Designing a minibinder against a MurR/RpiR family regulator

The target is a DNA-binding MurR/RpiR family transcriptional regulator from Hyphomicrobiales.

Target sequence: MPQHIRNLGSPPTSFEELKRAIACRNVTFPLRVENVAKRVLAKPELIAFGSTTAIASDCGVSVSTVMRFVAHIGFHDIAEARTIFRSELCRRQNFGKPNP

Starting binder: PSPRARLLLAIMEVAEEAAPEDDDDRDEFYDVMSPVGRAALSSNPSPASVTAAIETFVTAYRNFRRRLRRKGRGRRLPSPEEVLRRLLPALRQL

Here is the predicted structure of the unmutated complex.
């Protein structure tokens, strides 16, 4: 069987849920989409405050690939996706903890 | 919440109120805003560096809003003065 690519049927409610889904392989990514995933997980500020053009440039992919990532993890648009990344930034500043 | 968390929340509130509805305009707005978000998250922020980033953002936002208004768009966007007013209390907490 070829490697199964899985998307999320509904969006995660938190950055932690997204990380867990990836770790458990409930979501897996095509190669270029994975580049976006790796970058925004490492630097949530990219998607929390960045344009799709800036994210694409940082990840070395097209803007359409950035938007595929957003849809792949279950969001309708980037504005919805930004919510969980922004919440994670606030969590880090308030509690001083890295990801659990 | 920490002073930096209060600043981040203020920046996020500005983004939600000032981001245009048109997808392309909104994306350009995020280019305008991103330096202030990065300054607030830097590993070694100072009040001076954050102040400079806010001044840069407000100037860039003023130019951005002017460009949109010349095109007949952006009439609902907050003024640069309103944006600054939203950020000043959080900056003073630093």
């Amino acid at each position: 069987m070829p490697q199964h690519i899985r998307n999320l049927g509904s969006p995660p409610t938190s950055f932690e849920e997204l990380k867990r889904a990836i770790a458990c392989r409930n979501v897996t990514f095509p190669l270029r989409v994975e580049n976006v995933a790796k970058r925004v997980l490492a630097k949530p500020e990219l998607i929390a405050f960045g344009s799709t053009t800036a994210i694409a440039s940082d990840c070395g992919v097209s803007v359409s690939t950035v938007m595929r990532f957003v849809a792949h993890i279950g969001f309708h648009d980037i504005a919805e996706a930004r919510t969980i990344f922004r919440s994670e930034l606030c969590r880090r500043q308030n509690f001083g903890k890295p990801n659990p | 919440p920490s002073p930096r968390a209060r600043l981040l929340l203020a920046i996020m509130e500005v983004a939600e109120e000032a981001a245009p509805e048109d997808d392309d305009d909104r994306d350009e707005f995020y280019d305008v805003m991103s330096p202030v978000g990065r300054a607030a998250l830097s590993s070694n922020p100072s009040p001076a560096s954050v102040t400079a980033a806010i001044e840069t953002f407000v100037t860039a936002y003023r130019n951005f809003r002017r460009r949109l208004r010349r095109k007949g768009r952006g009439r609902r966007l907050p003024s640069p003065e309103e944006v600054l007013r939203r950020l000043l209390p959080a900056l003073r907490q630093l």

Every structure and every effect on binding described here is a computational prediction, with no measurement behind it.

How does L8A+E16A+L41P affect predicted binding? The binder's Leu8 rests against target Phe49 and Gln93, its Glu16 grazes target Arg86, and its Leu41 meets target Glu45, Phe49 and Leu89. Predicted binding is badly impaired, leaving no reliable pose, so the starting binder remains the parent sequence. Alanine at 8 removes hydrophobic surface and proline may distort helix 2, but their effects cannot be separated.

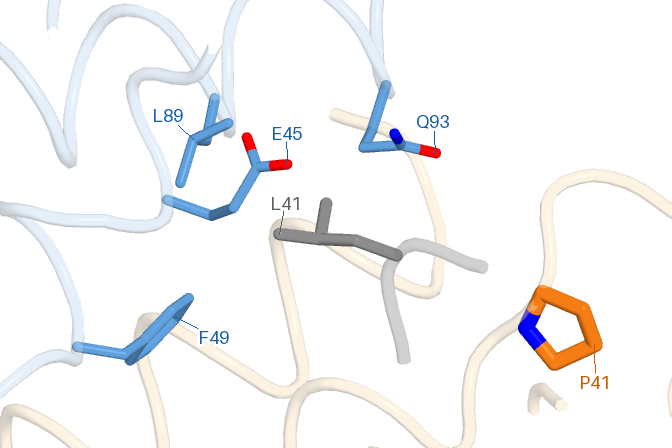
L41P overlaid on the parent's pose, with the old side chain gray, the new one orange, and target Glu45, Phe49, Leu89 and Gln93 blue. In every panel, a dashed line is a polar contact in that particular model; the discussion ignores those that don't recur across predictions.

Does R4N help or hurt? Arg4, in the binder's first helix, only brushes target Gln93. The change is predicted to hurt, and the binder's placement becomes uncertain. So faint a contact does not explain the loss.

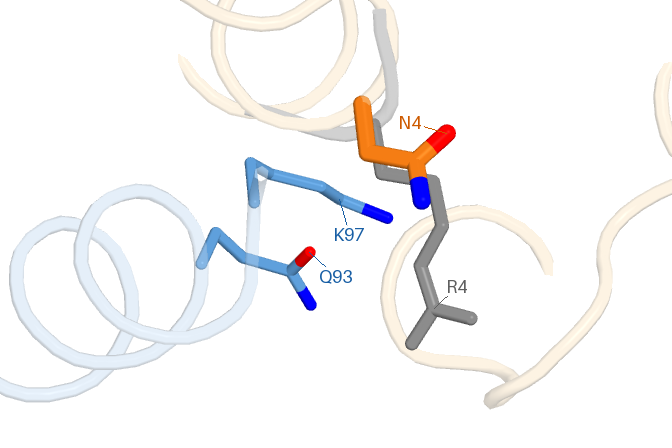
R4N beside target Gln93 and Lys97.

Is the M12Q+E16D+Y30F variant predicted to be the better binder? Binder Met12 lies against target Phe49, Arg86 and Cys90, and binder Glu16 skims Arg86. On the binder's second helix, Tyr30 hydrogen-bonds to that arginine and covers target Phe49, Gly50, Ser51 and Arg82. No, it is predicted to be far worse, with no convincing complex. Both the polar group at 12 and the missing hydroxyl at 30 could contribute.

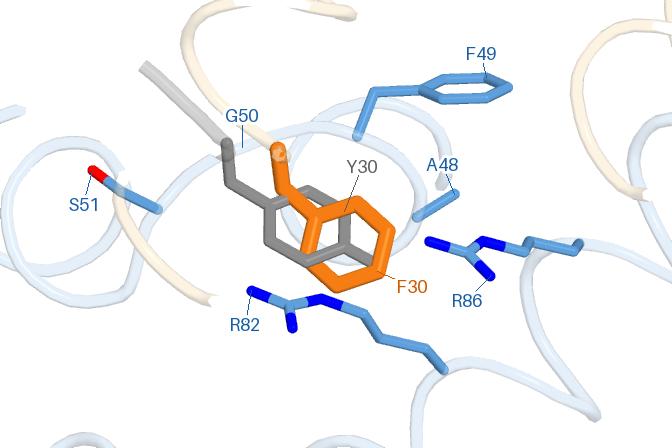
Y30F among target Phe49, Gly50, Ser51, Arg82 and Arg86.

What happens to affinity with M12Q+E81A? Binder Met12 touches target Phe49, Arg86 and Cys90, while Glu81, in the binder's fourth helix, has no lasting contact. Predicted affinity falls sharply, and no dependable pose emerges. The likelier cause is glutamine's polar amide beside nonpolar target side chains, though it is not tested alone.

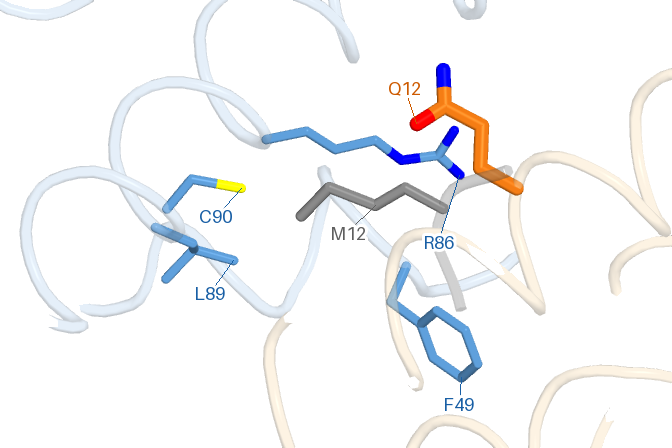
M12Q facing target Phe49, Arg86, Leu89 and Cys90.

Does the E16Y variant bind less well than the parent sequence? Binder Glu16, in helix 1, just reaches target Arg86. Yes, it is expected to bind less well, and its pose is unresolved. A neutral ring probably forfeits the attraction between an acid and the positive arginine.

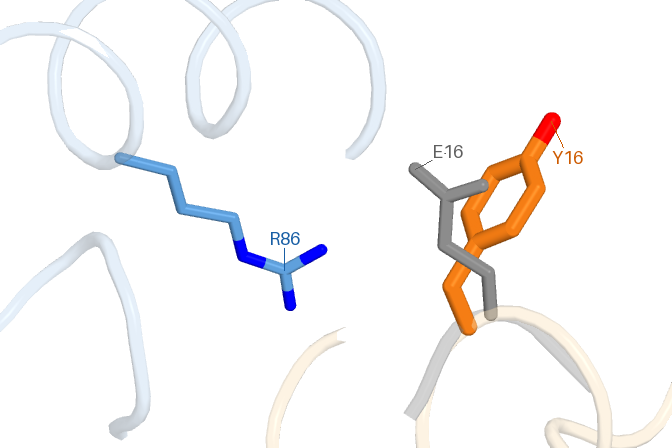
E16Y overlaid on the parent's pose near target Arg86.

What is the binding outcome of D27Q+M33L+G37F? In the binder's second helix, Asp27 sits against target Ser51 and hydrogen-bonds to the backbone and side chain of target Thr52. Binder Met33 leans on target Phe49, which binder Gly37 hardly reaches. Computed binding is severely impaired, with no trustworthy arrangement. Glutamine may spoil the short aspartate's hydrogen bonds, and a ring at 37 may crowd Phe49.

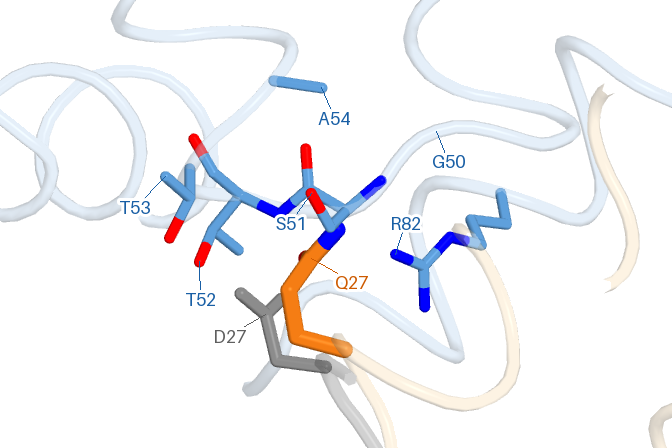
D27Q overlaid on the parent's pose near target Ser51, Thr52 and Thr53.

Does D27Q+M33L+G37M help or hurt? The same binder residues change, Asp27 at target Ser51 and Thr52, and Met33 and Gly37 by target Phe49. It hurts greatly in the prediction, again leaving placement uncertain. Flexible methionine brings no rescue, so either replacement at 37 may be too large, or the shared changes may do the damage.

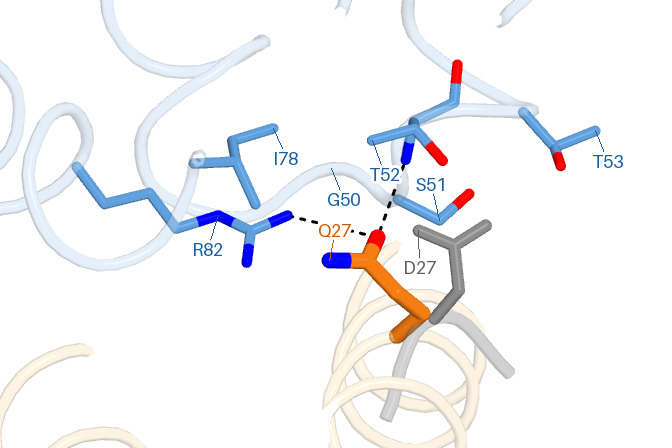
D27Q with target Ser51, Thr52, Thr53 and Arg82.

Is L8M+Y30F+L41Y predicted to beat the parent sequence? Binder Leu8, Tyr30 and Leu41 all touch target Phe49, and the tyrosine also hydrogen-bonds to target Arg86. No, it is predicted to be much worse and lacks a credible pose. Reshaping so much of the surface around Phe49 while removing a hydrogen bond plausibly ruins the fit.

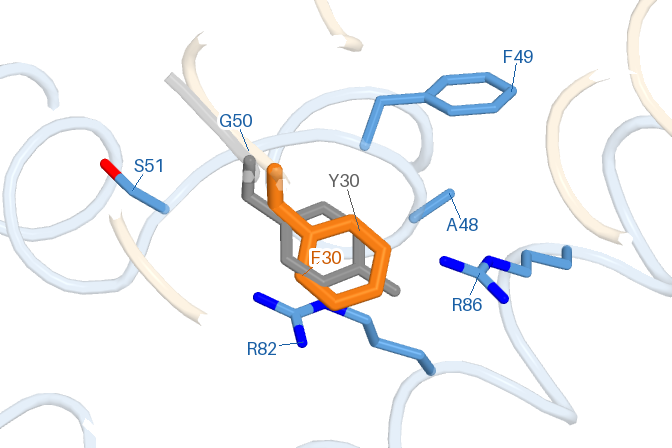
Y30F overlaid on the parent's pose near target Phe49, Arg82 and Arg86.

What happens to affinity when M33L+L41I is introduced? Both binder residues lie in helix 2 against target Phe49, and Leu41 also meets target Glu45 and Leu89. Predicted affinity rises greatly, and this variant becomes the parent sequence. Binder Leu33 only grazes Phe49, and Ile41 keeps just the Glu45 contact. Elsewhere, binder Leu8 gains target Leu89, and the backbone of binder Ser2 hydrogen-bonds to target Asn94. The two changes together may let the binder settle into a better position.

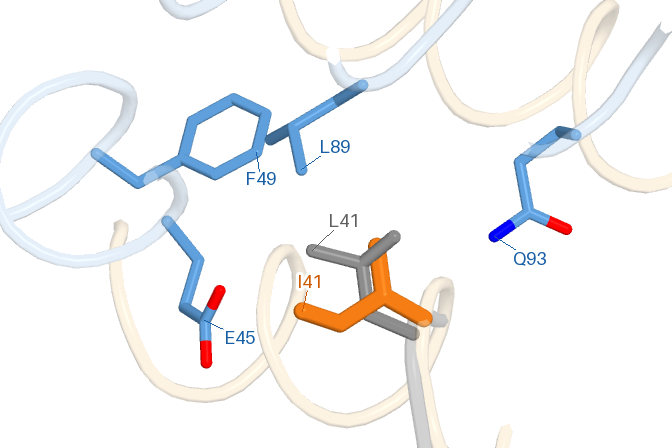
L41I with target Glu45, Phe49, Leu89 and Gln93.

Does P1Q+Y30F bind less well than this new parent sequence? Binder Pro1 brushes target Asn94, and binder Tyr30 still hydrogen-bonds to target Arg86. Yes, it is modelled as binding far less well. Gln1 keeps the faint contact, but Phe30 loses the hydrogen bond and its contact with target Gly50, and binder Ser2 releases the backbone of target Gln93. The missing hydroxyl is a likely cause, although the change at 1 could disturb its neighbour.

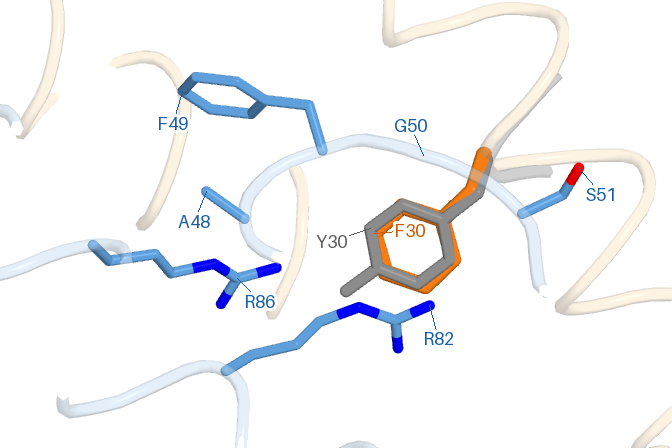
Y30F beside target Phe49, Gly50, Ser51, Arg82 and Arg86.

How does binding fare with L8I+I41R? Binder Leu8 nestles against target Phe49, Leu89 and Gln93, and binder Ile41 against target Glu45. Predicted binding is heavily impaired, with no clear pose. Arginine could in principle pair with Glu45, but its length and charge may suit the adjoining hydrophobic patch poorly. Isoleucine's different branching may also misfit at 8.

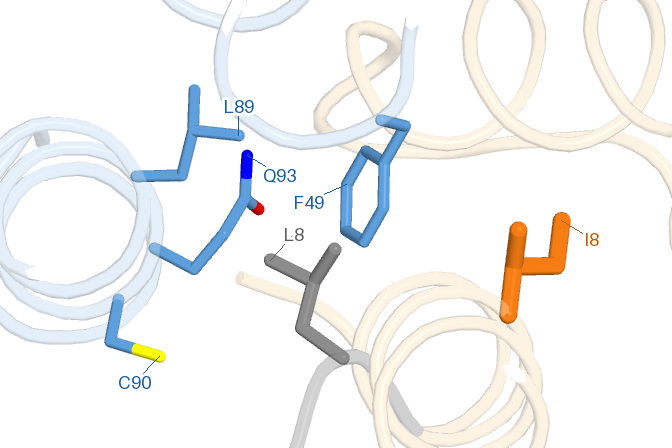
L8I overlaid on the parent's pose near target Phe49, Leu89, Cys90 and Gln93.

Does D27H+I41L help or hurt? Binder Asp27 now hydrogen-bonds to the backbones and side chains of target Thr52 and Thr53, while binder Ile41 touches target Glu45. It is predicted to hurt badly, and the complex becomes doubtful. Those threonines begin a helix, where exposed backbone NH groups welcome a carboxylate, so histidine is probably a poor substitute. Restoring leucine at 41 may cost something too.

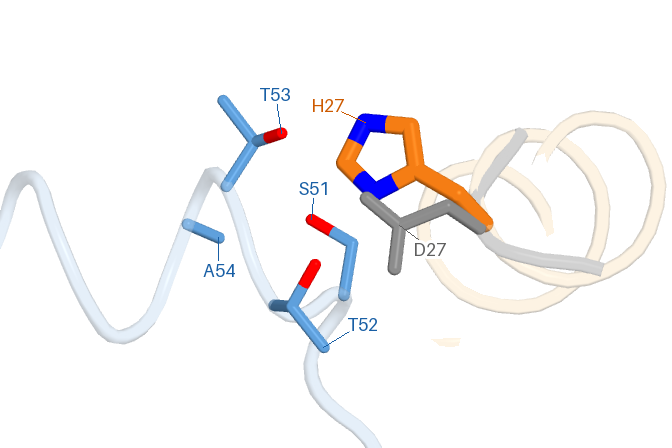
D27H overlaid on the parent's pose near target Ser51, Thr52, Thr53 and Ala54.

Is L9E+E16D+S34A predicted to be the better binder? Binder Leu9 rests on target Cys90, binder Glu16 skims target Arg86, and binder Ser34 lies against target Phe49. Yes, it is predicted to be better, and all three changes join the parent sequence. Glu9 and Ala34 touch their partners only lightly, while Asp16 forms a salt bridge with Arg86. That charge pair may drive the gain, though no variant isolates it.

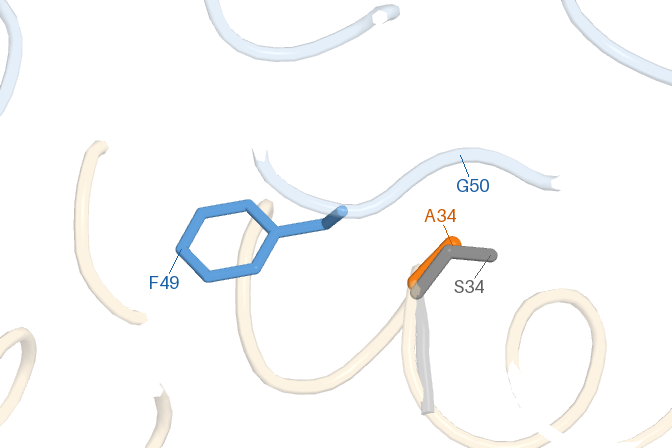
S34A next to target Phe49 and Gly50.

What does Y30W+P47A do to affinity? Binder Tyr30 spans target Phe49, Gly50, Ser51 and Arg82 and hydrogen-bonds to target Arg86, while binder Pro47, in helix 3, makes no consistent contact. Computed affinity falls steeply. Trp30 touches Phe49 and both arginines but lacks the hydrogen bond. Binder Asp27 trades its bonds to target Thr53 for a salt bridge with Arg82, and binder Asp31 draws closer to Ser51. The larger ring seems to shift the polar network unfavorably.

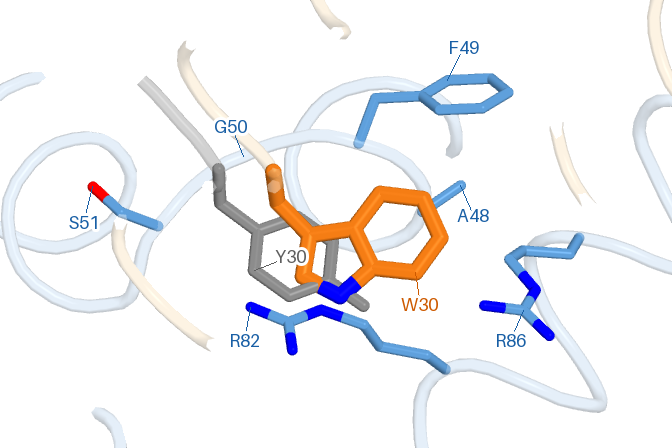
Y30W among target Phe49, Ser51, Arg82 and Arg86.

Does the M12A variant bind less well than the parent sequence? Binder Met12 contacts target Phe49, Arg86 and Cys90. No, it is predicted to bind better, and the change is kept. Ala12 touches only Arg86 and binder Leu8 loses target Gln93, but binder Ala5 gains Cys90 and binder Ile41 gains target Leu89. A small nonpolar side chain may let the helices seat more snugly, without burying a polar group as glutamine would.

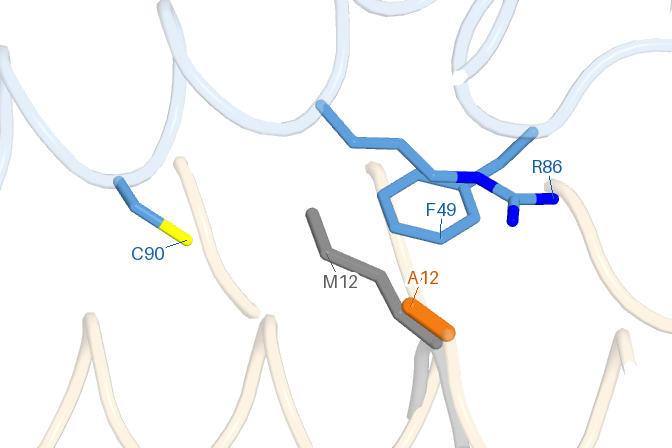
M12A facing target Phe49, Arg86 and Cys90.

How does P1Q+A12D+S43A affect binding? Binder Pro1 grazes target Asn94, binder Ala12 sits against target Arg86, and Ser43, in a binder loop, has no stable contact. Predicted binding is greatly impaired, with no reliable pose. Despite the nearby arginine, aspartate may place a charge too close to target Phe49, although the other changes could share the blame.

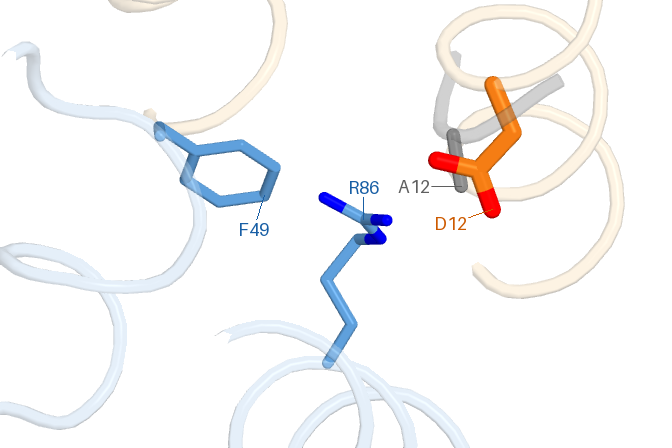
A12D near target Phe49 and Arg86.

The best design overall carries L9E+M12A+E16D+M33L+S34A+L41I. Its interface is modelled with confidence, and it is predicted to bind far better than the starting binder.

Final sequence: PSPRARLLEAIAEVADEAAPEDDDDRDEFYDVLAPVGRAAISSNPSPASVTAAIETFVTAYRNFRRRLRRKGRGRRLPSPEEVLRRLLPALRQL

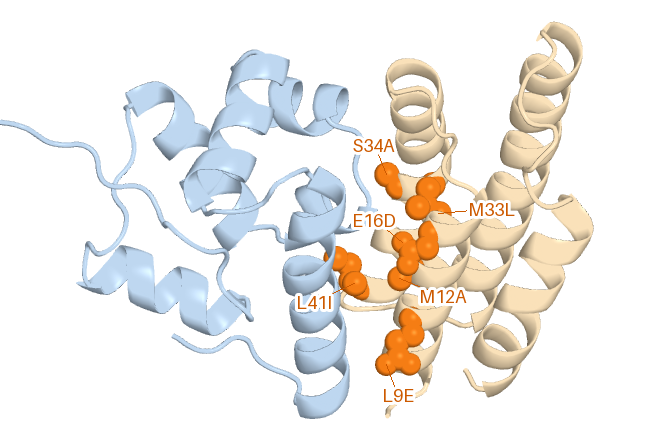
The final complex, with the target pale blue, the binder pale orange and side chains that differ from the start as orange spheres.

The predictions favor a closely fitted nonpolar surface over target Phe49, Leu89 and Cys90, supplied by binder Ala5, Leu8, Ile11 and Ile41. More bulk is not always useful: alanine outperforms methionine at binder position 12, and Leu33 with Ile41 is favored even though both ease away from Phe49.

Around that patch, the predictions favor precise polar contacts. Binder Asp27 caps the target helix at Thr52 and Thr53, and binder Asp31 hydrogen-bonds to target Ser51. Binder Tyr30 lays its ring on Phe49 and, together with binder Asp16, holds target Arg86. Binder Ser2 and Arg4 hydrogen-bond to target Gln93, with Ser2 also reaching target Asn94.

The predictions disfavor asparagine at binder position 4 and tyrosine at 16. On the less direct evidence of combined changes, they also argue against replacing binder Leu8, Asp27 or Tyr30, and against glutamine or aspartate at 12, bulk at 37, and proline, tyrosine or arginine at 41.